Designing an antibody against an Actinopolyspora glutaredoxin-like domain

We started with an antibody Fv that sat across helices, strands and loops of a glutaredoxin-like domain from Actinopolyspora, mostly through its heavy chain. Every structure was computed, and every verdict on binding was predicted from the modeled interface, not measured.

The target: MSETATHEVTLLVRRDCPACDTAAAEIDGVCSEMGVSWSTSDVDADAELRAEYGDRVPVILVDGVEHGFWKVEPQRLRAALAR

The starting antibody: VH: QVQLVQSGAEVKKPGSSVKVSCKASGGIFKLSIISWVRQAPGQGLEWMGWIIVILGIANYAQKFQGRVIITADESSNTAYMELNSLKSEDTAVYYCAKSPPPFADPDGRIANLRFSIWGQGTMVTVSS VL: DIVLTQTPLSLPVSLGDQASISCRSSQSLLDSRGNSALHWYLQKPGQSPKLLIYKGSKRKSGVPDRFSGSGSGTDFTLKISRVEAEDLGVYFCSQGLDIDSITFGAGTKLELK

Predicted structure:
């Protein structure tokens, strides 16, 4: 990661969510390639997250900010993490 | 339910500092933006700054730049606001407030912040 | 800084009245997704502010439907269709578009005649 600050990726997920599993695998691929930390958070563990994002899981956050939802866009994610 | 509980009231002398805590319970603290907003007696609301908890990066209102320090401790789910060089006009109720994760505009900057959950407030009195 | 001008500053009402509070911004508050970065808060006597309406017109969960927000760009209105005693307090608008200088209106005190 040239000149980049450390980035963190969070995937907002829900229990029993196949689309979340698919997104997690794609996130793991990109983040492993780029040496970026990532984790999941249960959208239902926070009432405000559930209200804001519960209809749109999985949600991709980069540095605590919404980057995308439903599907990972690997090239766009790589571009965000390279900055 | 997410709740923000702040430390108790403080009486301070001019020239001193105060550090107010804001503990989150419920929810996922690390995914928050925490702001500090103050209200002098009988006055309106004045934004002081925010912190993106997961990054530990704060941004300050120009008026307070150099006097305020906003921090967060993920392990204790607590945000802090320290205001230095206190003056009598700093007498106010200090609130912490939480924003959910915002989106970024095309330039990569956060946009459209709102304060969805507020602490109970901490009265800081600076006697002259 | 983006200046928010609320009118009126004091709004005396009888219970059951309709109330209307204006917030005018010195600049457009439209964000890049087409939403308004204009939010309304109620501060009841002795309490902290509470979010009522966000993005110009969306009610926060638990807010009664007698509250409505409208407007876009620079002119925004908060309406209460039938004022109840629990609605009394100070209403603030706020802009969250300029995140380097978040600002509030001066407040509108909704009080009994």
């Amino acid at each position: 990661m040239s000149e980049t600050a450390t980035h963190e990726v969070t995937l907002l997920v829900r229990r029993d969510c196949p689309a979340c599993d698919t997104a997690a695998a794609e996130i793991d691929g990109v983040c492993s390639e780029m040496g970026v930390s990532w984790s999941t958070s249960d959208v239902d563990a926070d009432a405000e997250l559930r209200a804001e994002y519960g209809d749109r899981v999985p949600v991709i956050l980069v540095d605590g900010v919404e980057h995308g939802f439903w599907k990972v866009e690997p090239q766009r994610l790589r571009a965000a993490l390279a900055r | 339910q997410v709740q923000l509980v702040q430390s108790g009231a403080e009486v301070k002398k001019p020239g001193s500092s105060v550090k107010v805590s804001c503990k989150a319970s419920g929810g996922i603290f690390k995914l928050s933006i925490i702001s500090w907003v103050r209200q002098a007696p009988g006055q309106g609301l004045e934004w002081m700054g925010w912190i993106i908890v997961i990054l530990g990066i704060a941004n300050y209102a120009q008026k307070f730049q150099g006097r305020v320090i906003i921090t967060a401790d993920e392990s204790s789910n607590t945000a802090y606001m320290e205001l230095n060089s206190l003056k009598s006009e700093d007498t106010a109720v200090y609130y912490c407030a939480k924003s959910p994760p915002p989106f970024a505009d095309p330039d990569g900057r956060i946009a459209n912040l709102r304060f969805s959950i507020w602490g109970q407030g901490t009265m800081v009195t600076v006697s002259s | 800084d983006i200046v928010l001008t609320q009118t009126p500053l004091s709004l005396p009402v009888s219970l059951g009245d309709q109330a209307s509070i204006s917030c005018r911004s010195s600049q457009s508050l439209l964000d890049s997704r087409g939403n308004s970065a204009l939010h309304w808060y109620l501060q009841k006597p002795g309490q902290s502010p509470k979010l009522l309406i966000y993005k110009g017109s969306k009610r926060k969960s638990g807010v009664p439907d007698r509250f409505s927000g409208s407007g876009s760009g620079t002119d925004f209105t908060l309406k209460i269709s039938r004022v109840e005693a629990e609605d009394l307090g100070v209403y603030f608008c706020s802009q969250g578009l300029d995140i380097d200088s978040i600002t509030f209106g001066a407040g509108t005190k909704l009080e009994l005649k």

H: and L: mark the antibody's heavy and light chains, each numbered sequentially, and target residues have no prefix. H:Leu31 and H:Pro101 covered a largely hydrophobic patch formed by Thr10, Leu49, Tyr53 and Leu61. Around it lay acids: Glu48 paired with H:Lys98, Glu52 with H:Arg114 and L:Lys55, and Glu66 with L:Arg33. This was our first lead, and each design was built on the current lead and compared with it.

1. We began with H:leucine 31 to isoleucine in CDR-H1 and L:tyrosine 54 to tryptophan in the framework. The leucine touched Thr10 and Leu61; the tyrosine had no lasting partner. This binder was predicted to outbind the start, and both swaps were kept. H:Ile31 added Leu49 and L:Trp54 reached Ala51, so either may have improved hydrophobic packing.

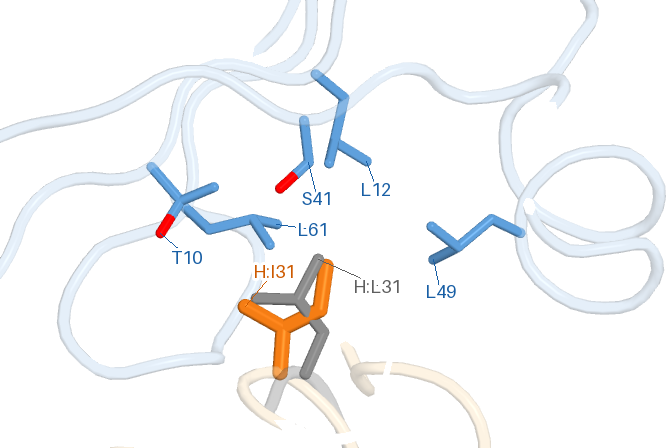
H:leucine 31 to isoleucine near Thr10, Leu49 and Leu61, with the old side chain gray, the new one orange and target residues blue. Here and below, any dashes link polar atoms that lie close in one sampled model; the text follows the consensus of the predictions, so the two can differ.

2. Next came H:isoleucine 31 to threonine, H:leucine 55 to glutamine, H:proline 101 to serine and H:arginine 114 to tyrosine. The isoleucine and proline covered the patch, the leucine touched Asp63, and the arginine paired with Glu52. These swaps sharply reduced predicted affinity. H:Thr31 and H:Ser101 packed only against Leu61, and H:Tyr114 offered Glu52 just a hydrogen bond. New hydrogen bonds to the target's backbone apparently could not repay the lost packing and charge.

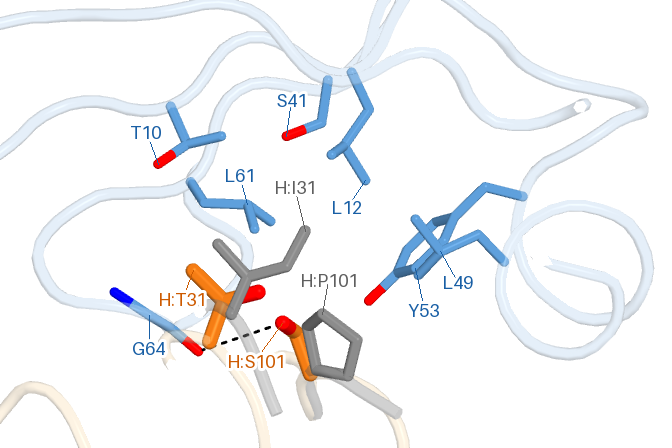
H:proline 101 to serine and H:isoleucine 31 to threonine, near Leu49, Tyr53 and Leu61.

3. L:lysine 55 to tyrosine changed the CDR-L2 partner of Glu52. Predicted affinity turned out lower. The salt bridge became a hydrogen bond, suggesting that this acid preferred a positive partner.

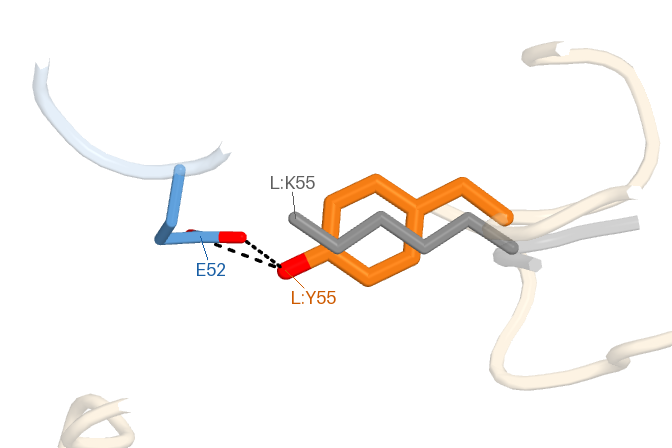
L:lysine 55 to tyrosine beside Glu52.

4. We combined H:isoleucine 54 to histidine in CDR-H2 with L:lysine 60 to phenylalanine in CDR-L2. The isoleucine rested on Glu8 and Asp63; the lysine grazed Glu48. Modeled binding worsened greatly. The histidine kept both neighbors, the phenylalanine found none, and H:Ile110 left Val65. Those changes did not readily explain so large a drop.

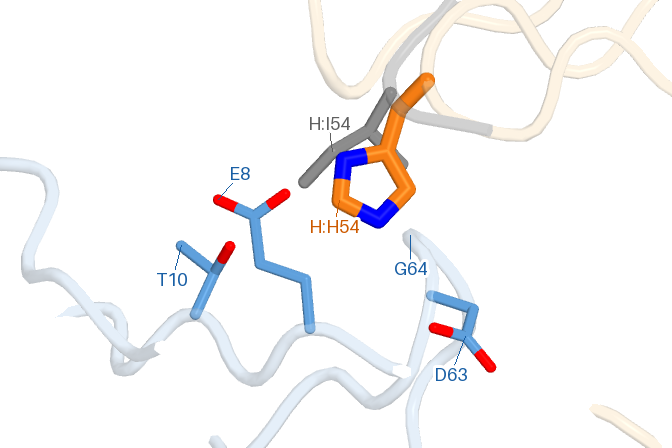
H:isoleucine 54 to histidine near Glu8 and Asp63.

5. This design carried H:isoleucine 31 to alanine, H:isoleucine 52 to glutamate, H:lysine 98 to leucine and L:arginine 33 to tyrosine. In the current lead, these residues respectively covered the patch, brushed Asp63, and paired with Asp46 and Glu66. The swaps likely made a far looser binder, by prediction. No reliable pose emerged, though removing positive charges and adding a negative one plausibly suited this acidic surface poorly.

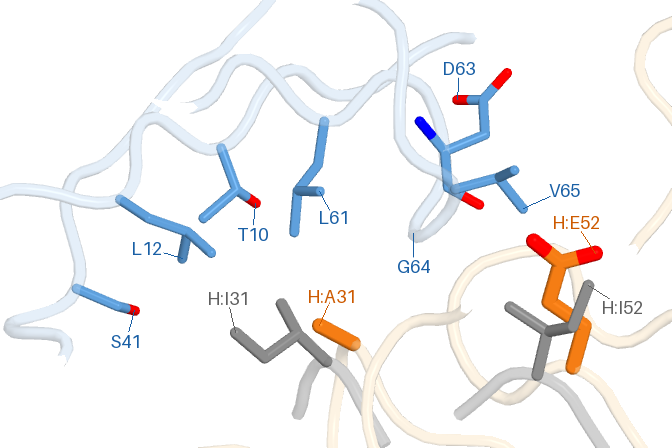
H:isoleucine 31 to alanine and H:isoleucine 52 to glutamate, near Thr10, Leu61 and Asp63.

6. H:lysine 98 to proline altered Asp46's partner at the base of CDR-H3. When we introduced it, we saw much looser predicted binding. The proline made no stable contact, H:Ile28 lost its hydrogen bond to Asp46, and H:Pro100 left Glu48. Both lost charge and a constrained backbone may have contributed.

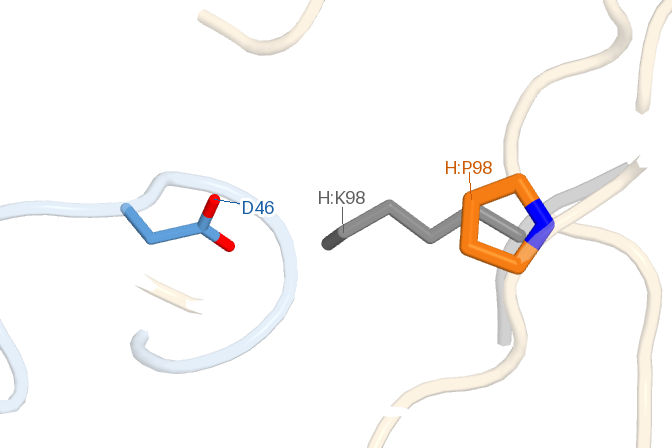
H:lysine 98 to proline beside Asp46.

7. Further along CDR-H3 we tried H:proline 102 to tryptophan, where the backbone hydrogen-bonded to Tyr53 and Glu66. This binder was predicted to underperform the current lead badly. It could not be placed with confidence; perhaps the large ring did not fit so near the target's backbone.

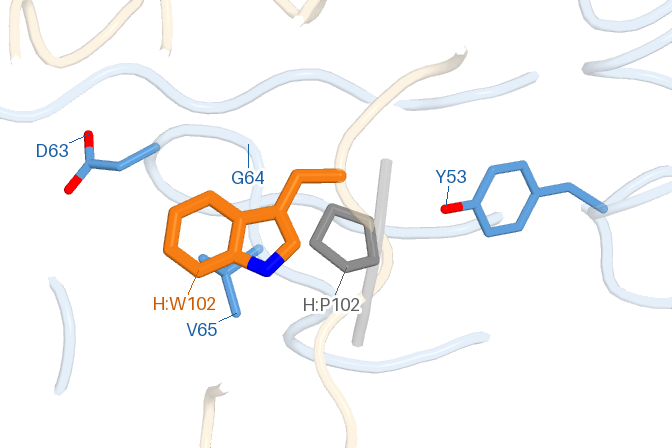
H:proline 102 to tryptophan near Tyr53, Gly64 and Val65.

8. H:arginine 114 to glutamine changed the CDR-H3 partner of Glu52. The swap reduced computed affinity. The shorter, neutral glutamine only skimmed Glu52, again suggesting that charge mattered there.

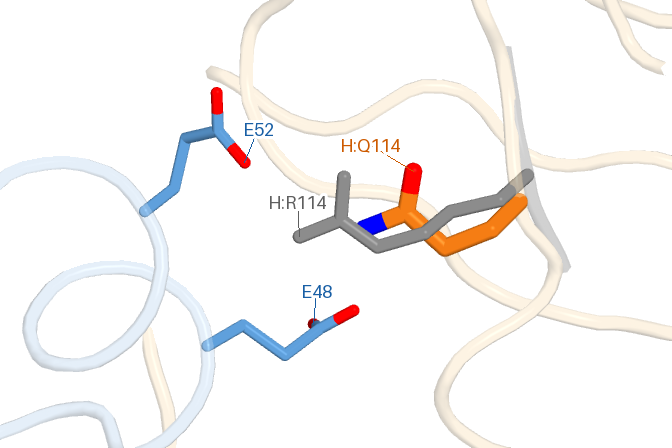
H:arginine 114 to glutamine near Glu48 and Glu52.

9. In CDR-H1, H:glycine 27 to tyrosine replaced a residue that lightly touched Ala45 and Asp46. Predicted affinity turned out far lower. The tyrosine merely brushed Asp46, while H:Lys98 lost its salt bridge and H:Ser116 left Glu48. The loop may have needed glycine's small size or flexibility.

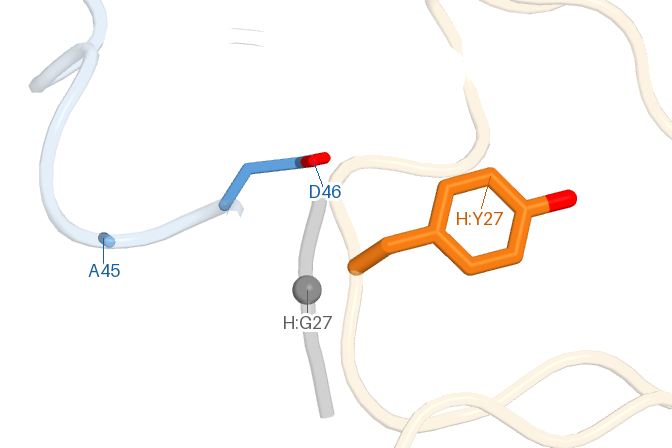
H:glycine 27 to tyrosine beside Ala45 and Asp46.

10. H:isoleucine 31 to tryptophan took us back to the residue lying on Thr10, Leu49 and Leu61. Modeled binding worsened severely. With no trustworthy pose, we could only infer that a site accommodating leucine or isoleucine lacked room for tryptophan.

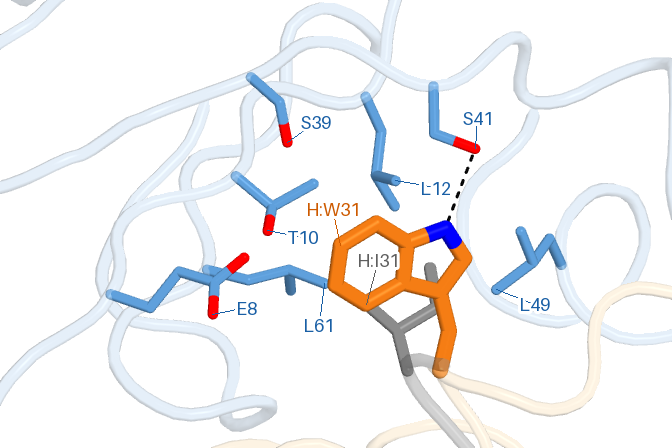
H:isoleucine 31 to tryptophan near Thr10, Leu49 and Leu61.

11. We then made H:leucine 55 to isoleucine, H:proline 101 to isoleucine, H:arginine 114 to tyrosine and L:arginine 33 to leucine. The old residues met Asp63, the patch, Glu52 and Glu66, respectively. The prediction made this a much looser binder. H:Ile55 added His7 and Glu8, but H:Ile101 lost Leu49 and the hydrogen bond to Tyr53. Both arginines' salt bridges vanished, as did those of H:Lys30 and H:Lys98, and the losses probably outweighed the gains.

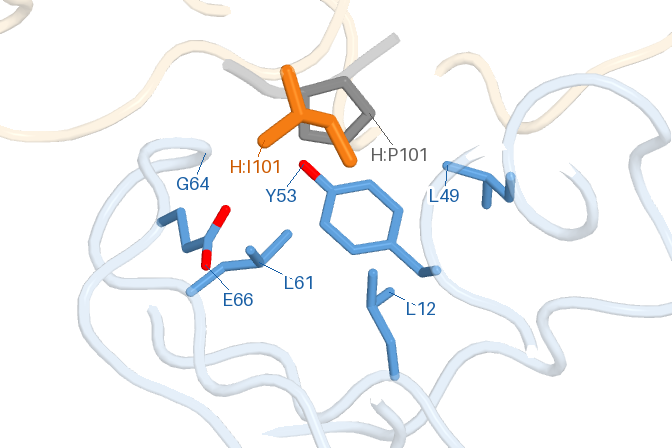
H:proline 101 to isoleucine near Leu49, Tyr53 and Leu61.

12. H:leucine 55 to arginine changed the CDR-H2 residue resting on Asp63. On introducing it, we saw tighter predicted binding, and this became the current lead. The arginine kept that packing, formed a salt bridge with Asp63, and hydrogen-bonded to the backbone of Thr6. Its long stem and charged tip seemed well suited to this acidic loop.

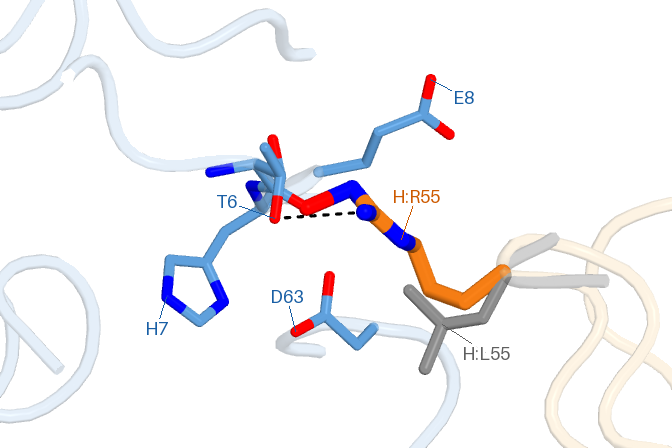
H:leucine 55 to arginine near Thr6 and Asp63.

13. We paired L:arginine 33 to tryptophan in CDR-L1 with L:tryptophan 54 to isoleucine. The arginine bridged to Glu66, despite the like charge of nearby Arg56, and the old tryptophan lay on Ala51. This binder fell far below the current lead in predicted binding. Neither replacement held a contact, and L:Lys55 lost Glu52, so the light chain's grip had apparently weakened.

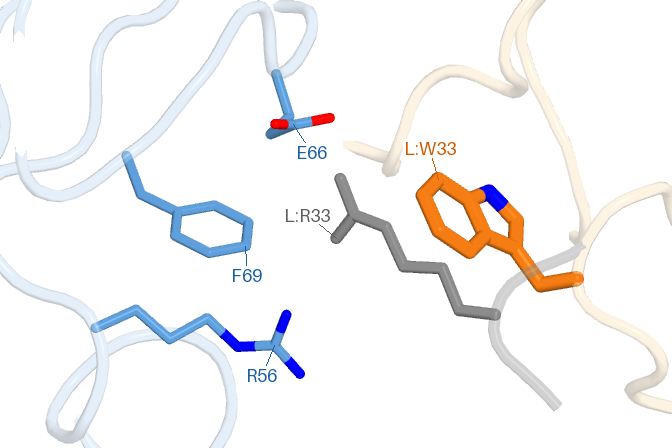
L:arginine 33 to tryptophan near Arg56, Glu66 and Phe69.

14. H:proline 102 to isoleucine and H:phenylalanine 103 to asparagine changed residues that met Glu66, by a backbone hydrogen bond and by packing, respectively. The swaps were roughly neutral for predicted affinity and were not kept. Both contacts survived, suggesting that neither required the original side chain.

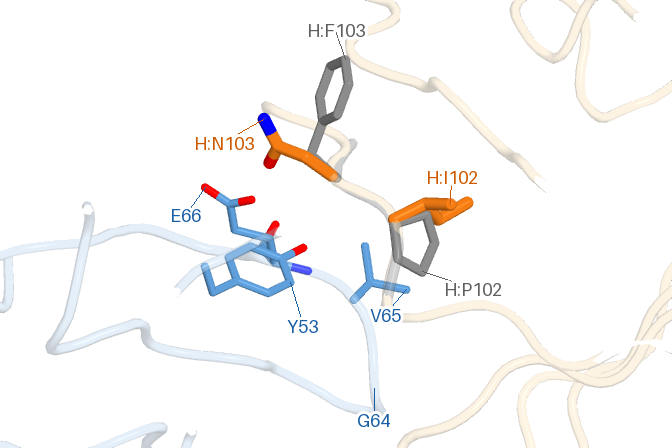
H:proline 102 to isoleucine and H:phenylalanine 103 to asparagine, near Val65 and Glu66.

15. H:isoleucine 28 to threonine replaced a CDR-H1 residue that leaned on Asp46 and bonded to it through the backbone. Computed affinity turned out essentially unchanged, so the current lead stayed. The threonine still hydrogen-bonded to Asp46 and also touched Leu49, apparently an even trade.

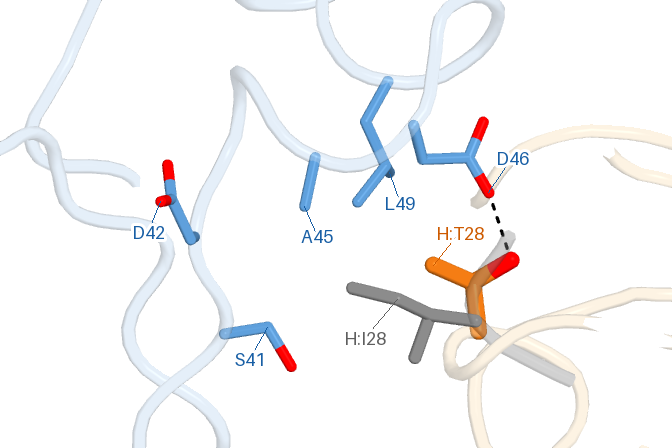
H:isoleucine 28 to threonine near Asp46 and Leu49.

16. We tried H:proline 102 to leucine with L:tryptophan 54 to tyrosine, at the contacts with Glu66 and Ala51. Predicted binding worsened. The leucine preserved the backbone bond, whereas the tyrosine lost Ala51. That pointed toward the tryptophan's value, although the swaps were not separated.

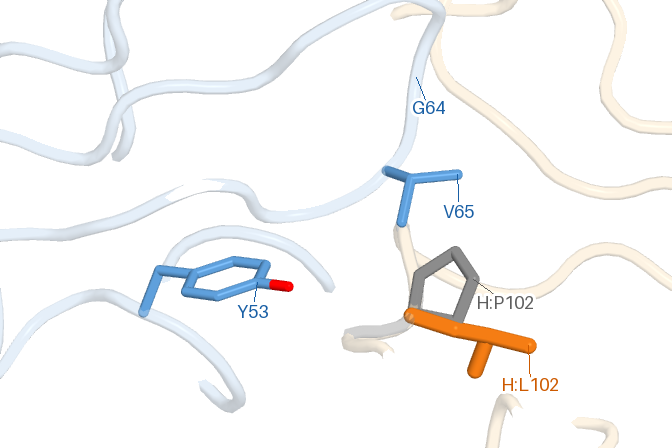
H:proline 102 to leucine near Tyr53, Gly64 and Val65.

17. Another design joined H:isoleucine 52 to leucine, H:isoleucine 54 to alanine, H:alanine 104 to isoleucine and H:isoleucine 110 to serine. H:Ile52 and H:Ala104 only grazed the stretch from Asp63 to Glu66, H:Ile54 touched Glu8 and Asp63, and H:Ile110 touched Val65. Together they likely made a tighter binder in the model, and all were kept. H:Leu52 settled against Gly64 and Val65, and H:Ile104 against Val65; H:Ala54 retained Asp63, while H:Ser110 lost contact. Closer packing around Gly64 and Val65 was a plausible cause, but no single swap could claim it.

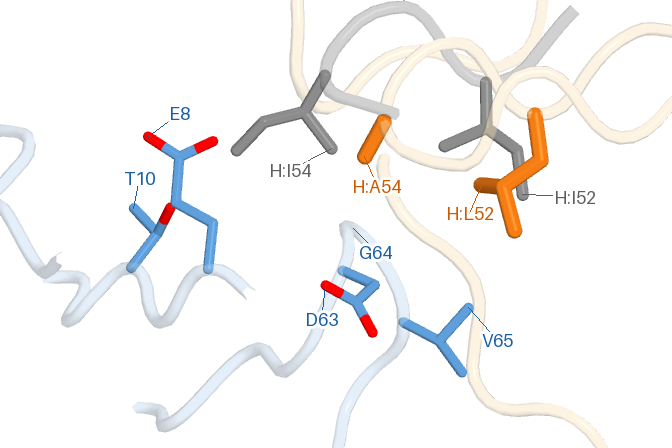
H:isoleucine 54 to alanine and H:isoleucine 52 to leucine, near Asp63, Gly64 and Val65.

18. We combined H:serine 99 to tyrosine in CDR-H3 with L:arginine 33 to lysine. The serine brushed Glu48, and the arginine paired with Glu66. With these in place, we saw far looser predicted binding. The lysine kept the salt bridge, but the tyrosine found no stable partner and H:Ile31 lost Leu49. The added bulk may have shifted the fit, though the lysine could not be ruled out.

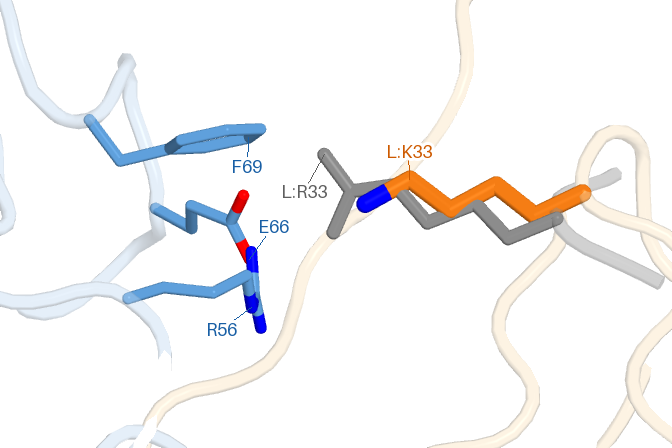
L:arginine 33 to lysine near Arg56, Glu66 and Phe69.

Design 17 was the best overall, predicted to bind far better than the start, with a confidently modeled interface. It carried H:Ile31, H:Leu52, H:Ala54, H:Arg55, H:Ile104, H:Ser110 and L:Trp54.

Its sequence: VH: QVQLVQSGAEVKKPGSSVKVSCKASGGIFKISIISWVRQAPGQGLEWMGWILVARGIANYAQKFQGRVIITADESSNTAYMELNSLKSEDTAVYYCAKSPPPFIDPDGRSANLRFSIWGQGTMVTVSS VL: DIVLTQTPLSLPVSLGDQASISCRSSQSLLDSRGNSALHWYLQKPGQSPKLLIWKGSKRKSGVPDRFSGSGSGTDFTLKISRVEAEDLGVYFCSQGLDIDSITFGAGTKLELK

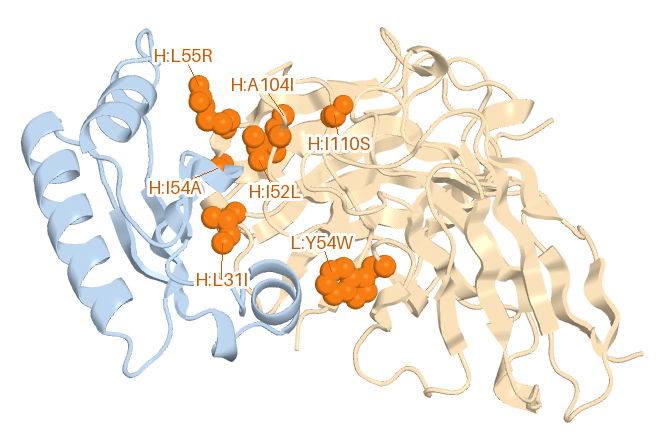
The final complex, with the target pale blue, the binder pale orange and side chains that differ from the start as orange spheres.

So what did this target want? The predictions favored compact hydrophobic residues, H:Ile31 and H:Pro101, on the patch around Leu49 and Leu61. As parts of combined swaps, they also favored aliphatic H:Leu52 and H:Ile104 against Val65, and the broad ring of L:Trp54 on Ala51. On the surrounding acids they favored positive charges: H:Arg55 at Asp63, H:Lys98 at Asp46 or Glu48, both H:Arg114 and L:Lys55 at Glu52, and probably L:Arg33 at Glu66. The backbone bond from H:Pro102 to Glu66 survived aliphatic replacements. The predictions argued against neutralizing the salt bridges, against large aromatics in place of H:Gly27, H:Ile31 or H:Pro102, and, less certainly, against small or polar residues on the hydrophobic patch.